The surface that the binder covered on its target, an S1 motif domain-containing protein from Amycolatopsis, was made of a short hydrophobic helix, several strands bearing aromatic and charged side chains, and the surrounding loops. Nothing described here was made or assayed, and both the structures and the effects on binding were computed.

Target sequence: MSGFEVGAVVTGTVSAIPRPGAIGLFVDLEGDRQGFVDVLILPRQVESWPAVGTTTTFEVLARRPEQVRLWPLDPEFRSGPLDNGVSEAEWRARKERYPVGTALTAEVTRAFVSDGSYLVRYEGGWSLLEGDGEPPEVGTRAAYEVVRHLDTTRRTLLRPGT

Starting minibinder, 75 residues: MDLWEKFKDNPKLLDILVIVLRDFGKEYPTVDVTLEEFINFVEDNGFAELFSDLSEDEYEEALDDALEYWIKVNF

Co-folded model of the target and the binder:
């Protein structure tokens, strides 16, 4: 659904916590979509987790066929920094170096056979690419199109070049 | 695949992996980490004994799966 692209900011309500301190929590989103926040993203202290019924905002981390993966935007509901440890200076430099709509050259550093996704490294960052088949061989260098820079979580979205 | 889905039949191992990955994430703020580095972290921090019920192959596989999962949670 167009409202749940990676990087979109969405509002949702915590609907279930199957095992507090483990697994994560489920979120009801608009359009009967289910969101999920992984335990590793949530605070170590279970008392700091948002309770069932809490309505708050999230950024879409990833899309899956049955559910949307989410990052809470409220820092009280996160185990790590909102900016993913990317400093303001690093982020500004990355955006300047790699404008949206331009190509960047990156090397595949990890490939995940389980779902075809892969991690690419370039000067000043990493990006995860979604795949729908066999991922490129590790070590492959290729051009990628810069799709977006997500200011809130300081992620850069790429897609394979043509 | 989510960590809990992968290890749902072994809740003890799942709990161990969550503990290990939370501590790992505090020390390694980037995703540019090899399996060897992750295994060294596990062993250097005294976590290896928590996996004593696993064979060597099961241990390495569990850590490899955990690292993949950790990377994907951050992206």
């Amino acid at each position: 659904m167009s409202g749940f692209e990676v990087g979109a900011v969405v509002t949702g309500t915590v609907s279930a916590i199957p095992r507090p301190g483990a697994i994560g929590l489920f979120v009801d989103l608009e359009g009967d979509r289910q969101g999920f926040v992984d335990v590793l993203i949530l605070p170590r202290q279970v008392e700091s987790w948002p309770a069932v019924g809490t309505t708050t905002t999230f950024e879409v981390l990833a899309r899956r066929p049955e559910q949307v993966r989410l990052w809470p935007l409220d820092p009280e509901f996160r185990s790590g920094p909102l900016d993913n440890g990317v400093s303001e200076a690093e982020w500004r430099a990355r955006k300047e170096r790699y404008p949206v709509g331009t190509a960047l050259t990156a090397e595949v550093t990890r490939a995940f056979v389980s779902d075809g996704s892969y991690l690419v490294r370039y000067e000043g960052g990493w990006s995860l690419l979604e795949g729908d088949g066999e991922p490129p061989e590790v070590g492959t260098r290729a051009a990628y199109e810069v799709v977006r820079h997500l200011d809130t979580t300081r992620r850069t979205l790429l897609r394979p070049g043509t | 695949m989510d960590l809990w889905e992968k290890f749902k039949d072994n809740p003890k191992l799942l709990d161990i992996l969550v503990i290990v990955l939370r501590d790992f994430g505090k020390e390694y703020p980037t995703v540019d980490v090899t399996l060897e580095e992750f295994i060294n972290f596990v062993e250097d921090n005294g976590f290896a004994e928590l996996f004593s019920d696993l064979s060597e192959d099961e241990y390495e596989e569990a850590l490899d799966d955990a690292l993949e999962y950790w990377i994907k949670v951050n992206f």

Each step made one substitution in the binder and compared the variant with the incumbent, the best design up to that point.

Step 1 changed glutamate 68 to leucine in helix 5. Glu68 had rested against the target's Phe112 and hydrogen-bonded to its Ser114. With this substitution, recognition of the target was predicted to continue essentially unaltered. Leu68 kept the Phe112 contact, but neither it nor the binder's Lys72 bonded to Ser114, suggesting that those bonds mattered little. The starting design remained the incumbent.

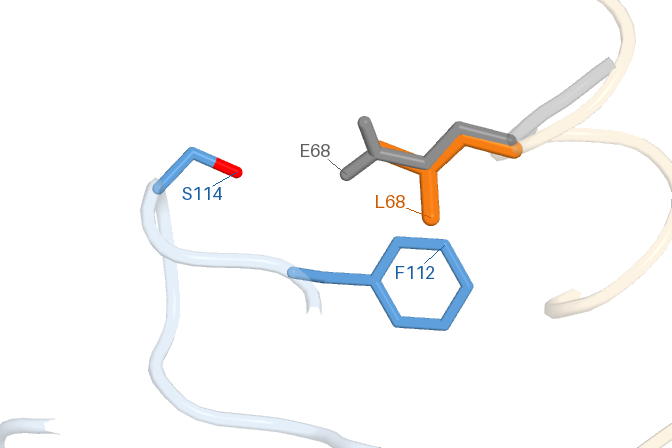
Glutamate 68 to leucine beside target Phe112 and Ser114, with the old side chain gray, the new one orange and target residues blue. Only one of the repeated predictions is pictured each time, with dashes for its possible hydrogen bonds; only those that persist from model to model count as bonds in the text.

Step 2 changed aspartate 23 to phenylalanine in helix 2, where Asp23 had formed a salt bridge with target Arg44. The variant was expected to bind on par with the incumbent and was not kept. Phe23 found no lasting partner, while the binder's Trp4 gained contact with target Phe26. The bridge was apparently dispensable.

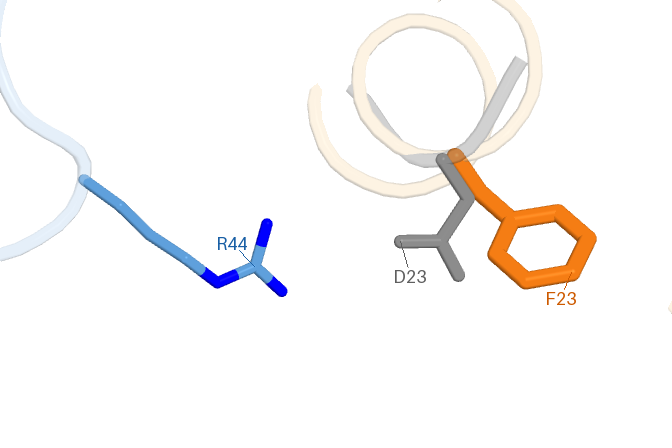
Aspartate 23 to phenylalanine, with target Arg44.

Step 3 changed phenylalanine 75 to aspartate at the binder's C-terminus, where the ring had lain against target Trp126 and Leu128. This binder was predicted to rank alongside the incumbent, which stayed. Asp75 still touched Leu128 and hydrogen-bonded to its backbone, perhaps offsetting the lost aromatic packing.

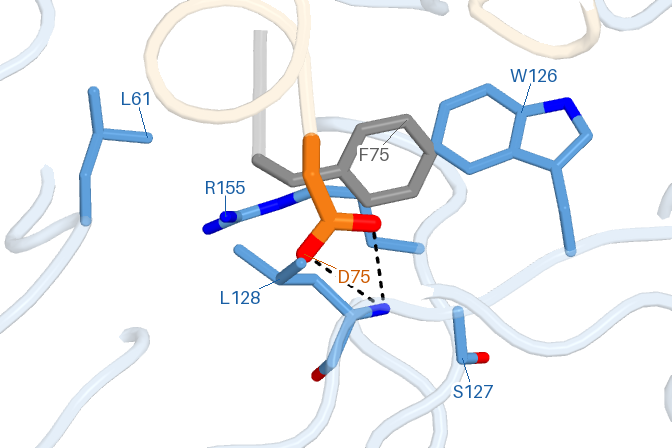
Phenylalanine 75 to aspartate, near target Trp126, Ser127 and Leu128.

Step 4 changed aspartate 2 to tyrosine in helix 1. Asp2 had paired with target Arg69 while lying near the similarly charged target Asp38. Predicted recognition stayed about the same, so Asp2 was retained. Tyr2 lay against the target's Phe36, Gln67 and Arg69 and hydrogen-bonded to Gln67, in what seemed an even trade for the salt bridge.

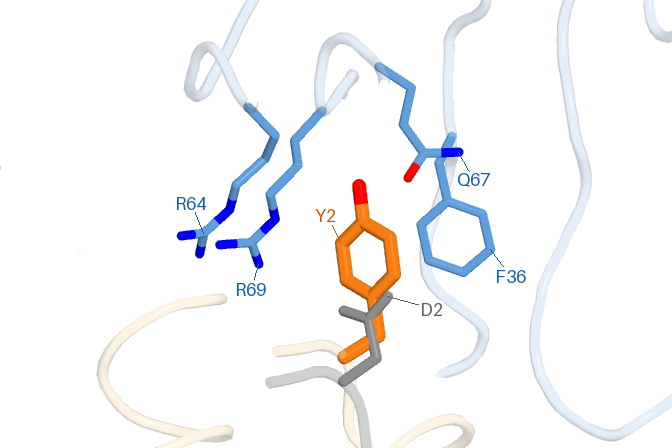
Aspartate 2 to tyrosine, with target Phe36, Arg64, Gln67 and Arg69.

Step 5 changed valine 18 to methionine in helix 2, where Val18 had touched Val39 of the target's short helix. The variant was expected to bind about as well as the incumbent and was set aside. Met18 reached target Leu40 instead, and the binder's Arg22 lost its hydrogen bonds to the backbone of target Leu42 and Pro43. The new packing may have compensated.

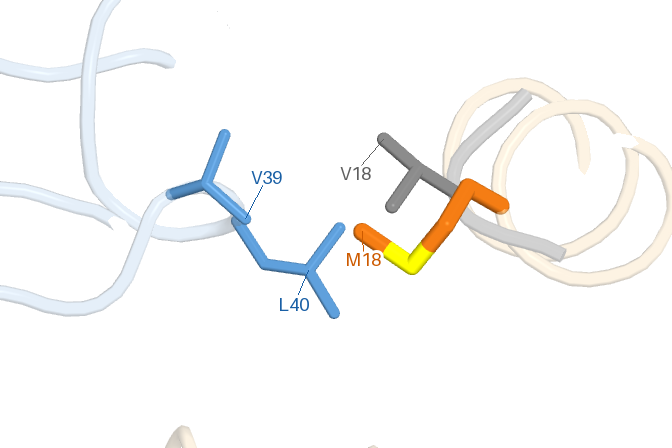
Valine 18 to methionine, with target Val39 and Leu40.

Step 6 changed valine 73 to tyrosine in helix 5. Val73 had sat against target Asp38 and Ile41. The prediction placed this binder level with the incumbent, and valine stayed. Tyr73 hydrogen-bonded to target Arg64 and leaned on target Arg69, apparently exchanging one set of contacts for another of similar worth.

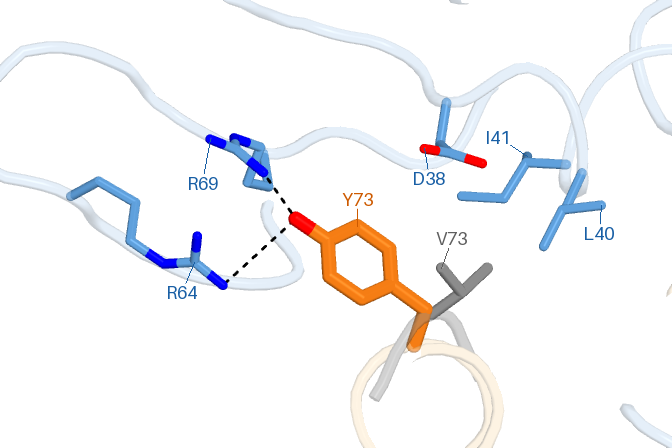
Valine 73 to tyrosine, among target Asp38, Ile41, Arg64 and Arg69.

Step 7 changed arginine 22 to aspartate in helix 2. Arg22 had hydrogen-bonded to the target backbone at Val39, Leu42 and Pro43 and packed against target Val39 and Arg44. Recognition was predicted to deteriorate, and the substitution was dropped. Asp22 formed a salt bridge with Arg44 but made none of the backbone bonds. Arginine's long side chain can donate hydrogen bonds to backbone carbonyls, which a carboxylate cannot, and the new charge pair probably fell short of replacing them.

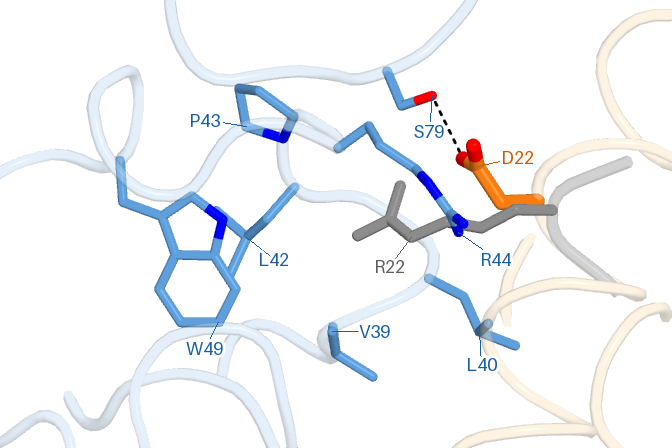
Arginine 22 to aspartate, with target Val39, Leu42, Pro43 and Arg44.

Step 8 changed proline 29 to lysine in a binder loop, where Pro29 had only grazed target Asn84. The variant was expected to bind more strongly and became the incumbent. Lys29 merely brushed target Asn84 and Gly85, while the binder's Phe75 gained contact with target Leu119. These contacts explained little, although a freer loop or a positive charge near target Asp83 may have helped.

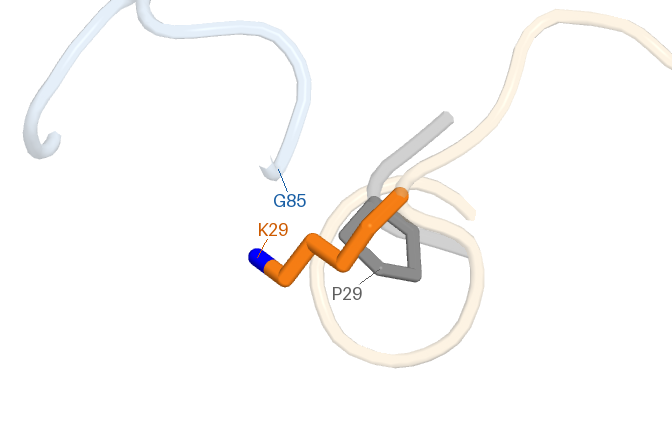
Proline 29 to lysine, with target Gly85.

Step 9 changed glutamate 68 to aspartate. Besides contacting target Phe112 and Ser114, Glu68 had lain near the negative charge of target Asp115. This binder was predicted to rank above the incumbent, and Asp68 was carried forward with Lys29. The shorter side chain kept Phe112, no longer crowded Asp115, and formed a salt bridge with target Arg110. Since leucine had removed the charge without benefit, the new bridge was the more plausible source of the gain.

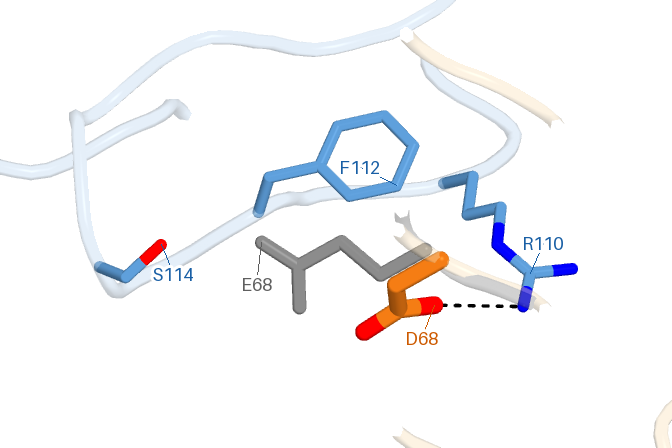
Glutamate 68 to aspartate, with target Arg110, Phe112 and Ser114.

Step 10 changed valine 18 to leucine at the contact with target Val39. Recognition was predicted to deteriorate sharply, so valine stayed. Leu18 touched target Val39 and Leu40, while the binder's Arg22 and Asn74 lost hydrogen bonds to target Pro43 and Asn84, respectively. Methionine had also disturbed Arg22, without penalty, so that loss alone was no explanation. Branched leucine may have been harder to accommodate than flexible methionine.

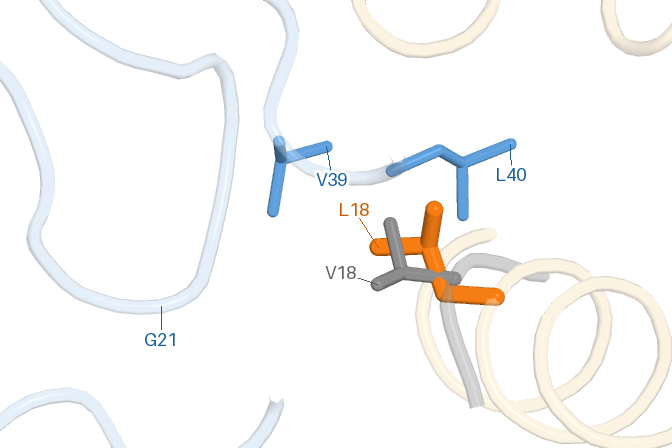
Valine 18 to leucine, with target Gly21, Val39 and Leu40.

Step 11 changed tyrosine 69 to histidine in helix 5. Tyr69 had hydrogen-bonded to target Asp38 and packed against both it and Leu40. The variant was expected to show stronger binding and took over as incumbent. His69 kept the hydrogen bond but shed the packing. Meanwhile, the binder's Trp4 gained hydrogen bonds to target Asp38 and the backbone of target Ile23, and contact with target Val39. The smaller ring probably let the tryptophan settle closer.

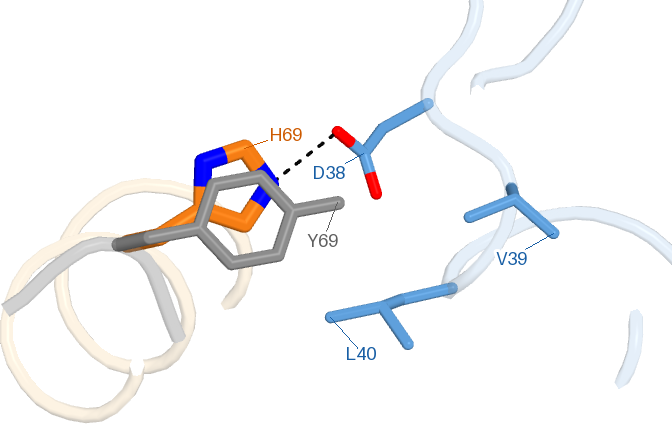
Tyrosine 69 to histidine, with target Asp38, Val39 and Leu40.

Step 12 changed leucine 67 to tryptophan in helix 5, where Leu67 had scarcely reached target Arg110. This binder was predicted to rank far below the incumbent and was discarded. Trp67 packed against Arg110, but the backbone of the binder's Val33 lost its hydrogen bond to that arginine. The bulky ring may have disturbed a target side chain that was already well engaged.

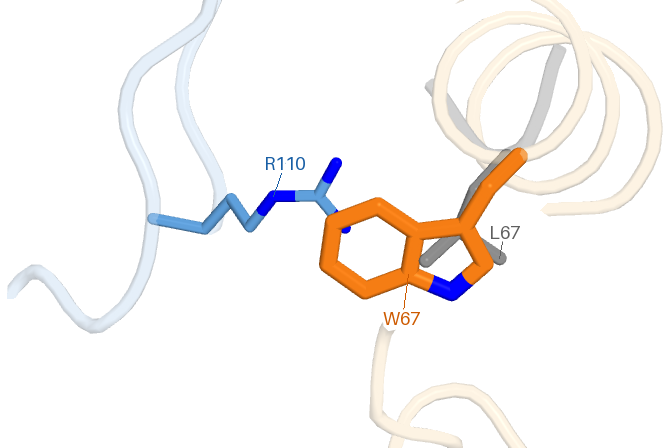
Leucine 67 to tryptophan, with target Arg110.

Step 13 changed lysine 26 to glutamate in helix 2. Lys26 had lain against target Arg44, although both were positively charged. Modelled recognition declined, and lysine was retained. Glu26 hardly met Arg44 and formed no salt bridge, while the binder's Trp4 lost the contacts gained in step 11. Reversing the charge seemingly cost packing without supplying a well-placed ion pair.

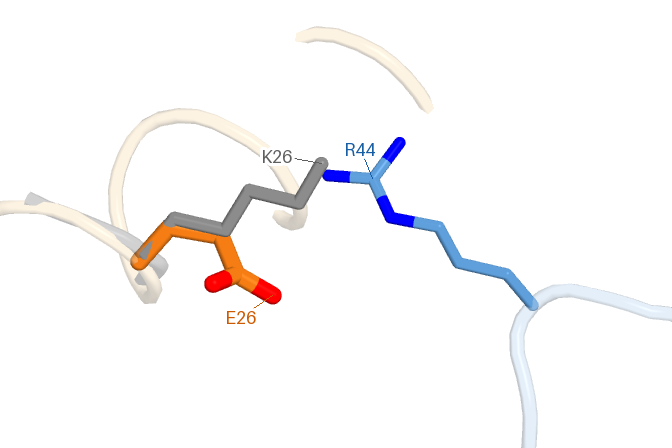
Lysine 26 to glutamate, with target Arg44.

Step 14 changed aspartate 15 to leucine in helix 2, where Asp15 had formed a salt bridge with target Arg19. The variant was predicted to show weaker binding than the incumbent and was not kept. Leu15 only skimmed target Gly21, and the binder's Trp4 again lost its newer contacts. An acid probably suited this arginine-bearing loop better than a hydrophobic group with little to rest on.

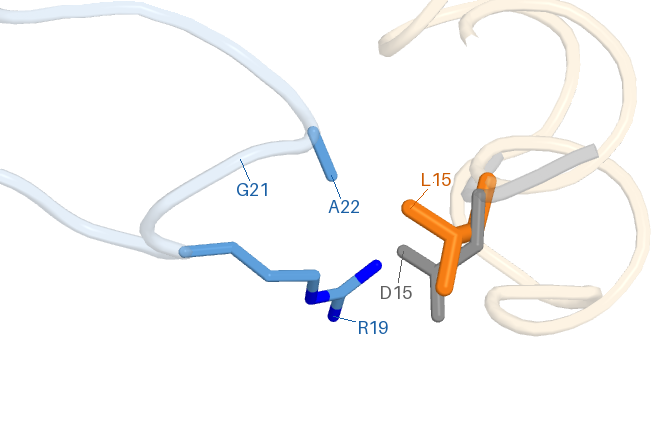
Aspartate 15 to leucine, with target Arg19, Gly21 and Ala22.

Step 15 changed valine 31 to aspartate in a binder loop, where Val31 had nestled against target Leu119 and Trp126. This binder was expected to rank alongside the incumbent, which stayed. Asp31 preserved both contacts and added a salt bridge to target Arg121. The cost of putting a charge against hydrophobic side chains may have cancelled that gain.

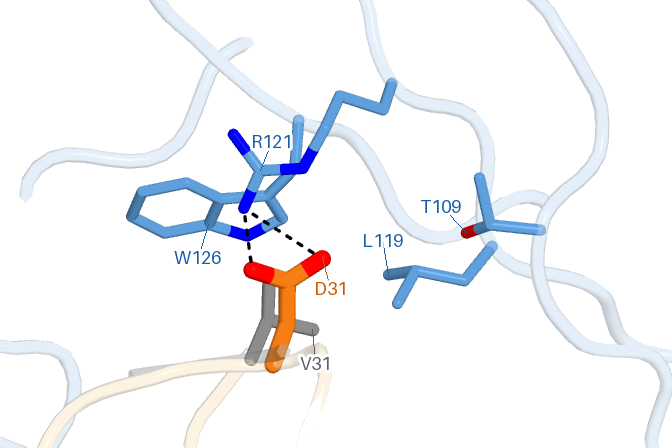
Valine 31 to aspartate, with target Leu119, Arg121 and Trp126.

Step 16 changed histidine 69 to alanine, replacing the ring that had hydrogen-bonded to target Asp38. Recognition was predicted to deteriorate greatly, so histidine stayed. Ala69 made no persistent target contact, and the binder's Trp4 lost its hydrogen bonds and its contact with target Val39. Making room was apparently insufficient without a polar partner for Asp38.

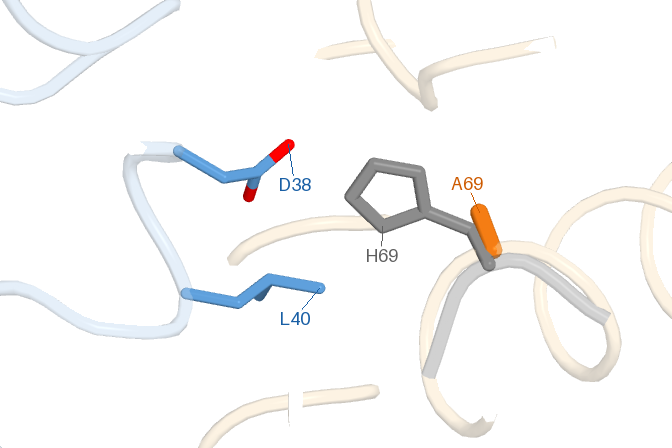
Histidine 69 to alanine, with target Asp38 and Leu40.

Step 17 changed valine 18 to isoleucine. In this incumbent, Val18 touched target Ala22 and Val39. The variant was expected to show weaker binding and was dropped. Ile18 kept both contacts and added target Leu40, but the binder's Leu14 and Lys29 lost their packing against target Ile23 and Asp83, respectively. As with leucine, a larger branched side chain may have nudged other parts of the binder out of place.

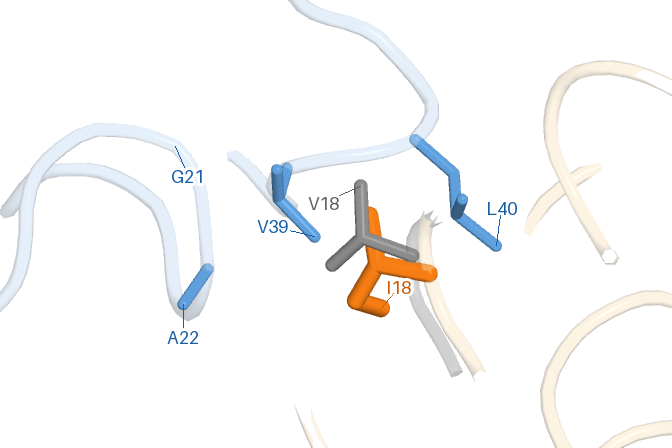
Valine 18 to isoleucine, with target Ala22, Val39 and Leu40.

Step 18 changed lysine 72 to tyrosine in helix 5. Lys72 had lain against the target's Phe112 and paired with its Asp115, close to its positively charged Arg64. This binder was predicted to rank below the incumbent, and lysine remained. Tyr72 touched the same residues and hydrogen-bonded to Arg64 and Asp115, but the salt bridge with Asp115 disappeared, as did the newer contacts of the binder's Trp4. Those losses probably outweighed the additions.

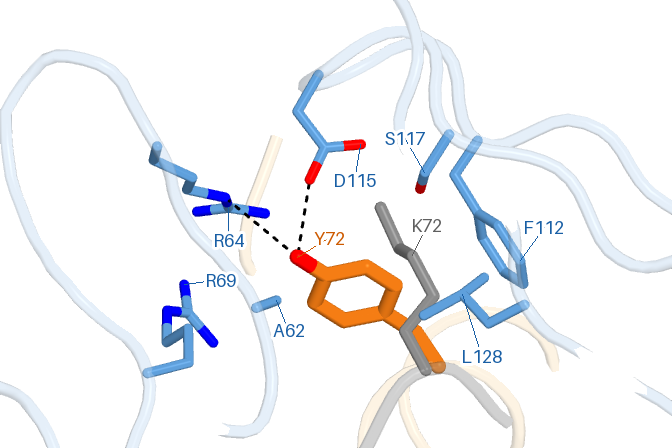
Lysine 72 to tyrosine, near target Arg64, Phe112 and Asp115.

Step 19 changed histidine 69 to arginine, again at the hydrogen bond to target Asp38. Predicted recognition fell steeply, and the incumbent stood. Arg69 formed a salt bridge with Asp38, bonded to the backbone of target Ile23 and touched target Leu40. The binder's Arg22 and Lys26, however, lost packing against target Val39 and Arg44, respectively. The long side chain may have shifted helix 2, though the contacts did not account for so large a decline.

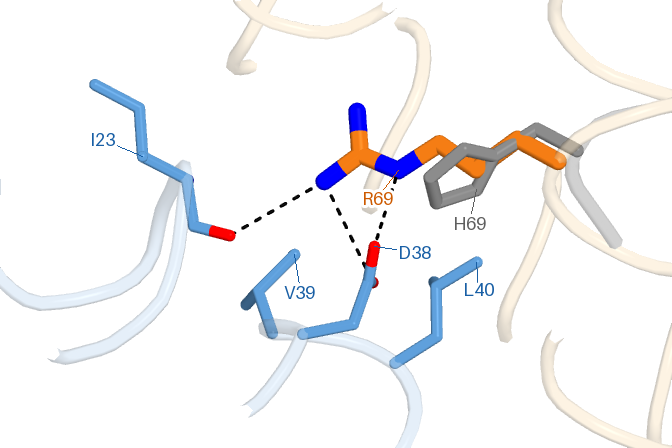
Histidine 69 to arginine, with target Ile23, Asp38, Val39 and Leu40.

The best design overall combined proline 29 to lysine, glutamate 68 to aspartate and tyrosine 69 to histidine. It was predicted to bind far better than the start, and its interface was modelled with confidence.

Final sequence: MDLWEKFKDNPKLLDILVIVLRDFGKEYKTVDVTLEEFINFVEDNGFAELFSDLSEDEYEEALDDALDHWIKVNF

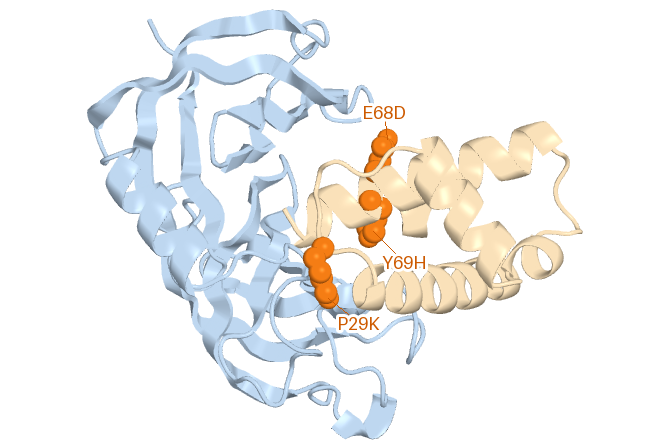
The final complex, with the target pale blue, the binder pale orange and the side chains that differ from the start as orange spheres.

Around the target's short helix, the predictions favored a close fit over added bulk. At binder position 69 they preferred histidine, a compact partner for target Asp38 that seemed to leave room for the binder's Trp4. Tyrosine did less well, and alanine and arginine much worse. On helix 2 they favored an acid at 15 for target Arg19, a small valine at 18, an arginine at 22 to bond to the target backbone, and lysine over glutamate at 26. Around target Phe112 they favored a short acid at binder position 68 for target Arg110 and a lysine at 72 for target Asp115. They also preferred lysine to proline at 29, where it paired with target Asp83 in the final model.

Binder positions 2, 23, 31, 73 and 75 each tolerated the one substitution tried. The predictions argued against larger branched residues at 18, bulky aromatics at 67 or 72, and charge reversals at 22 or 26. Several of those substitutions added local contacts while others were lost elsewhere, so a side chain's predicted value appeared to depend on the whole interface.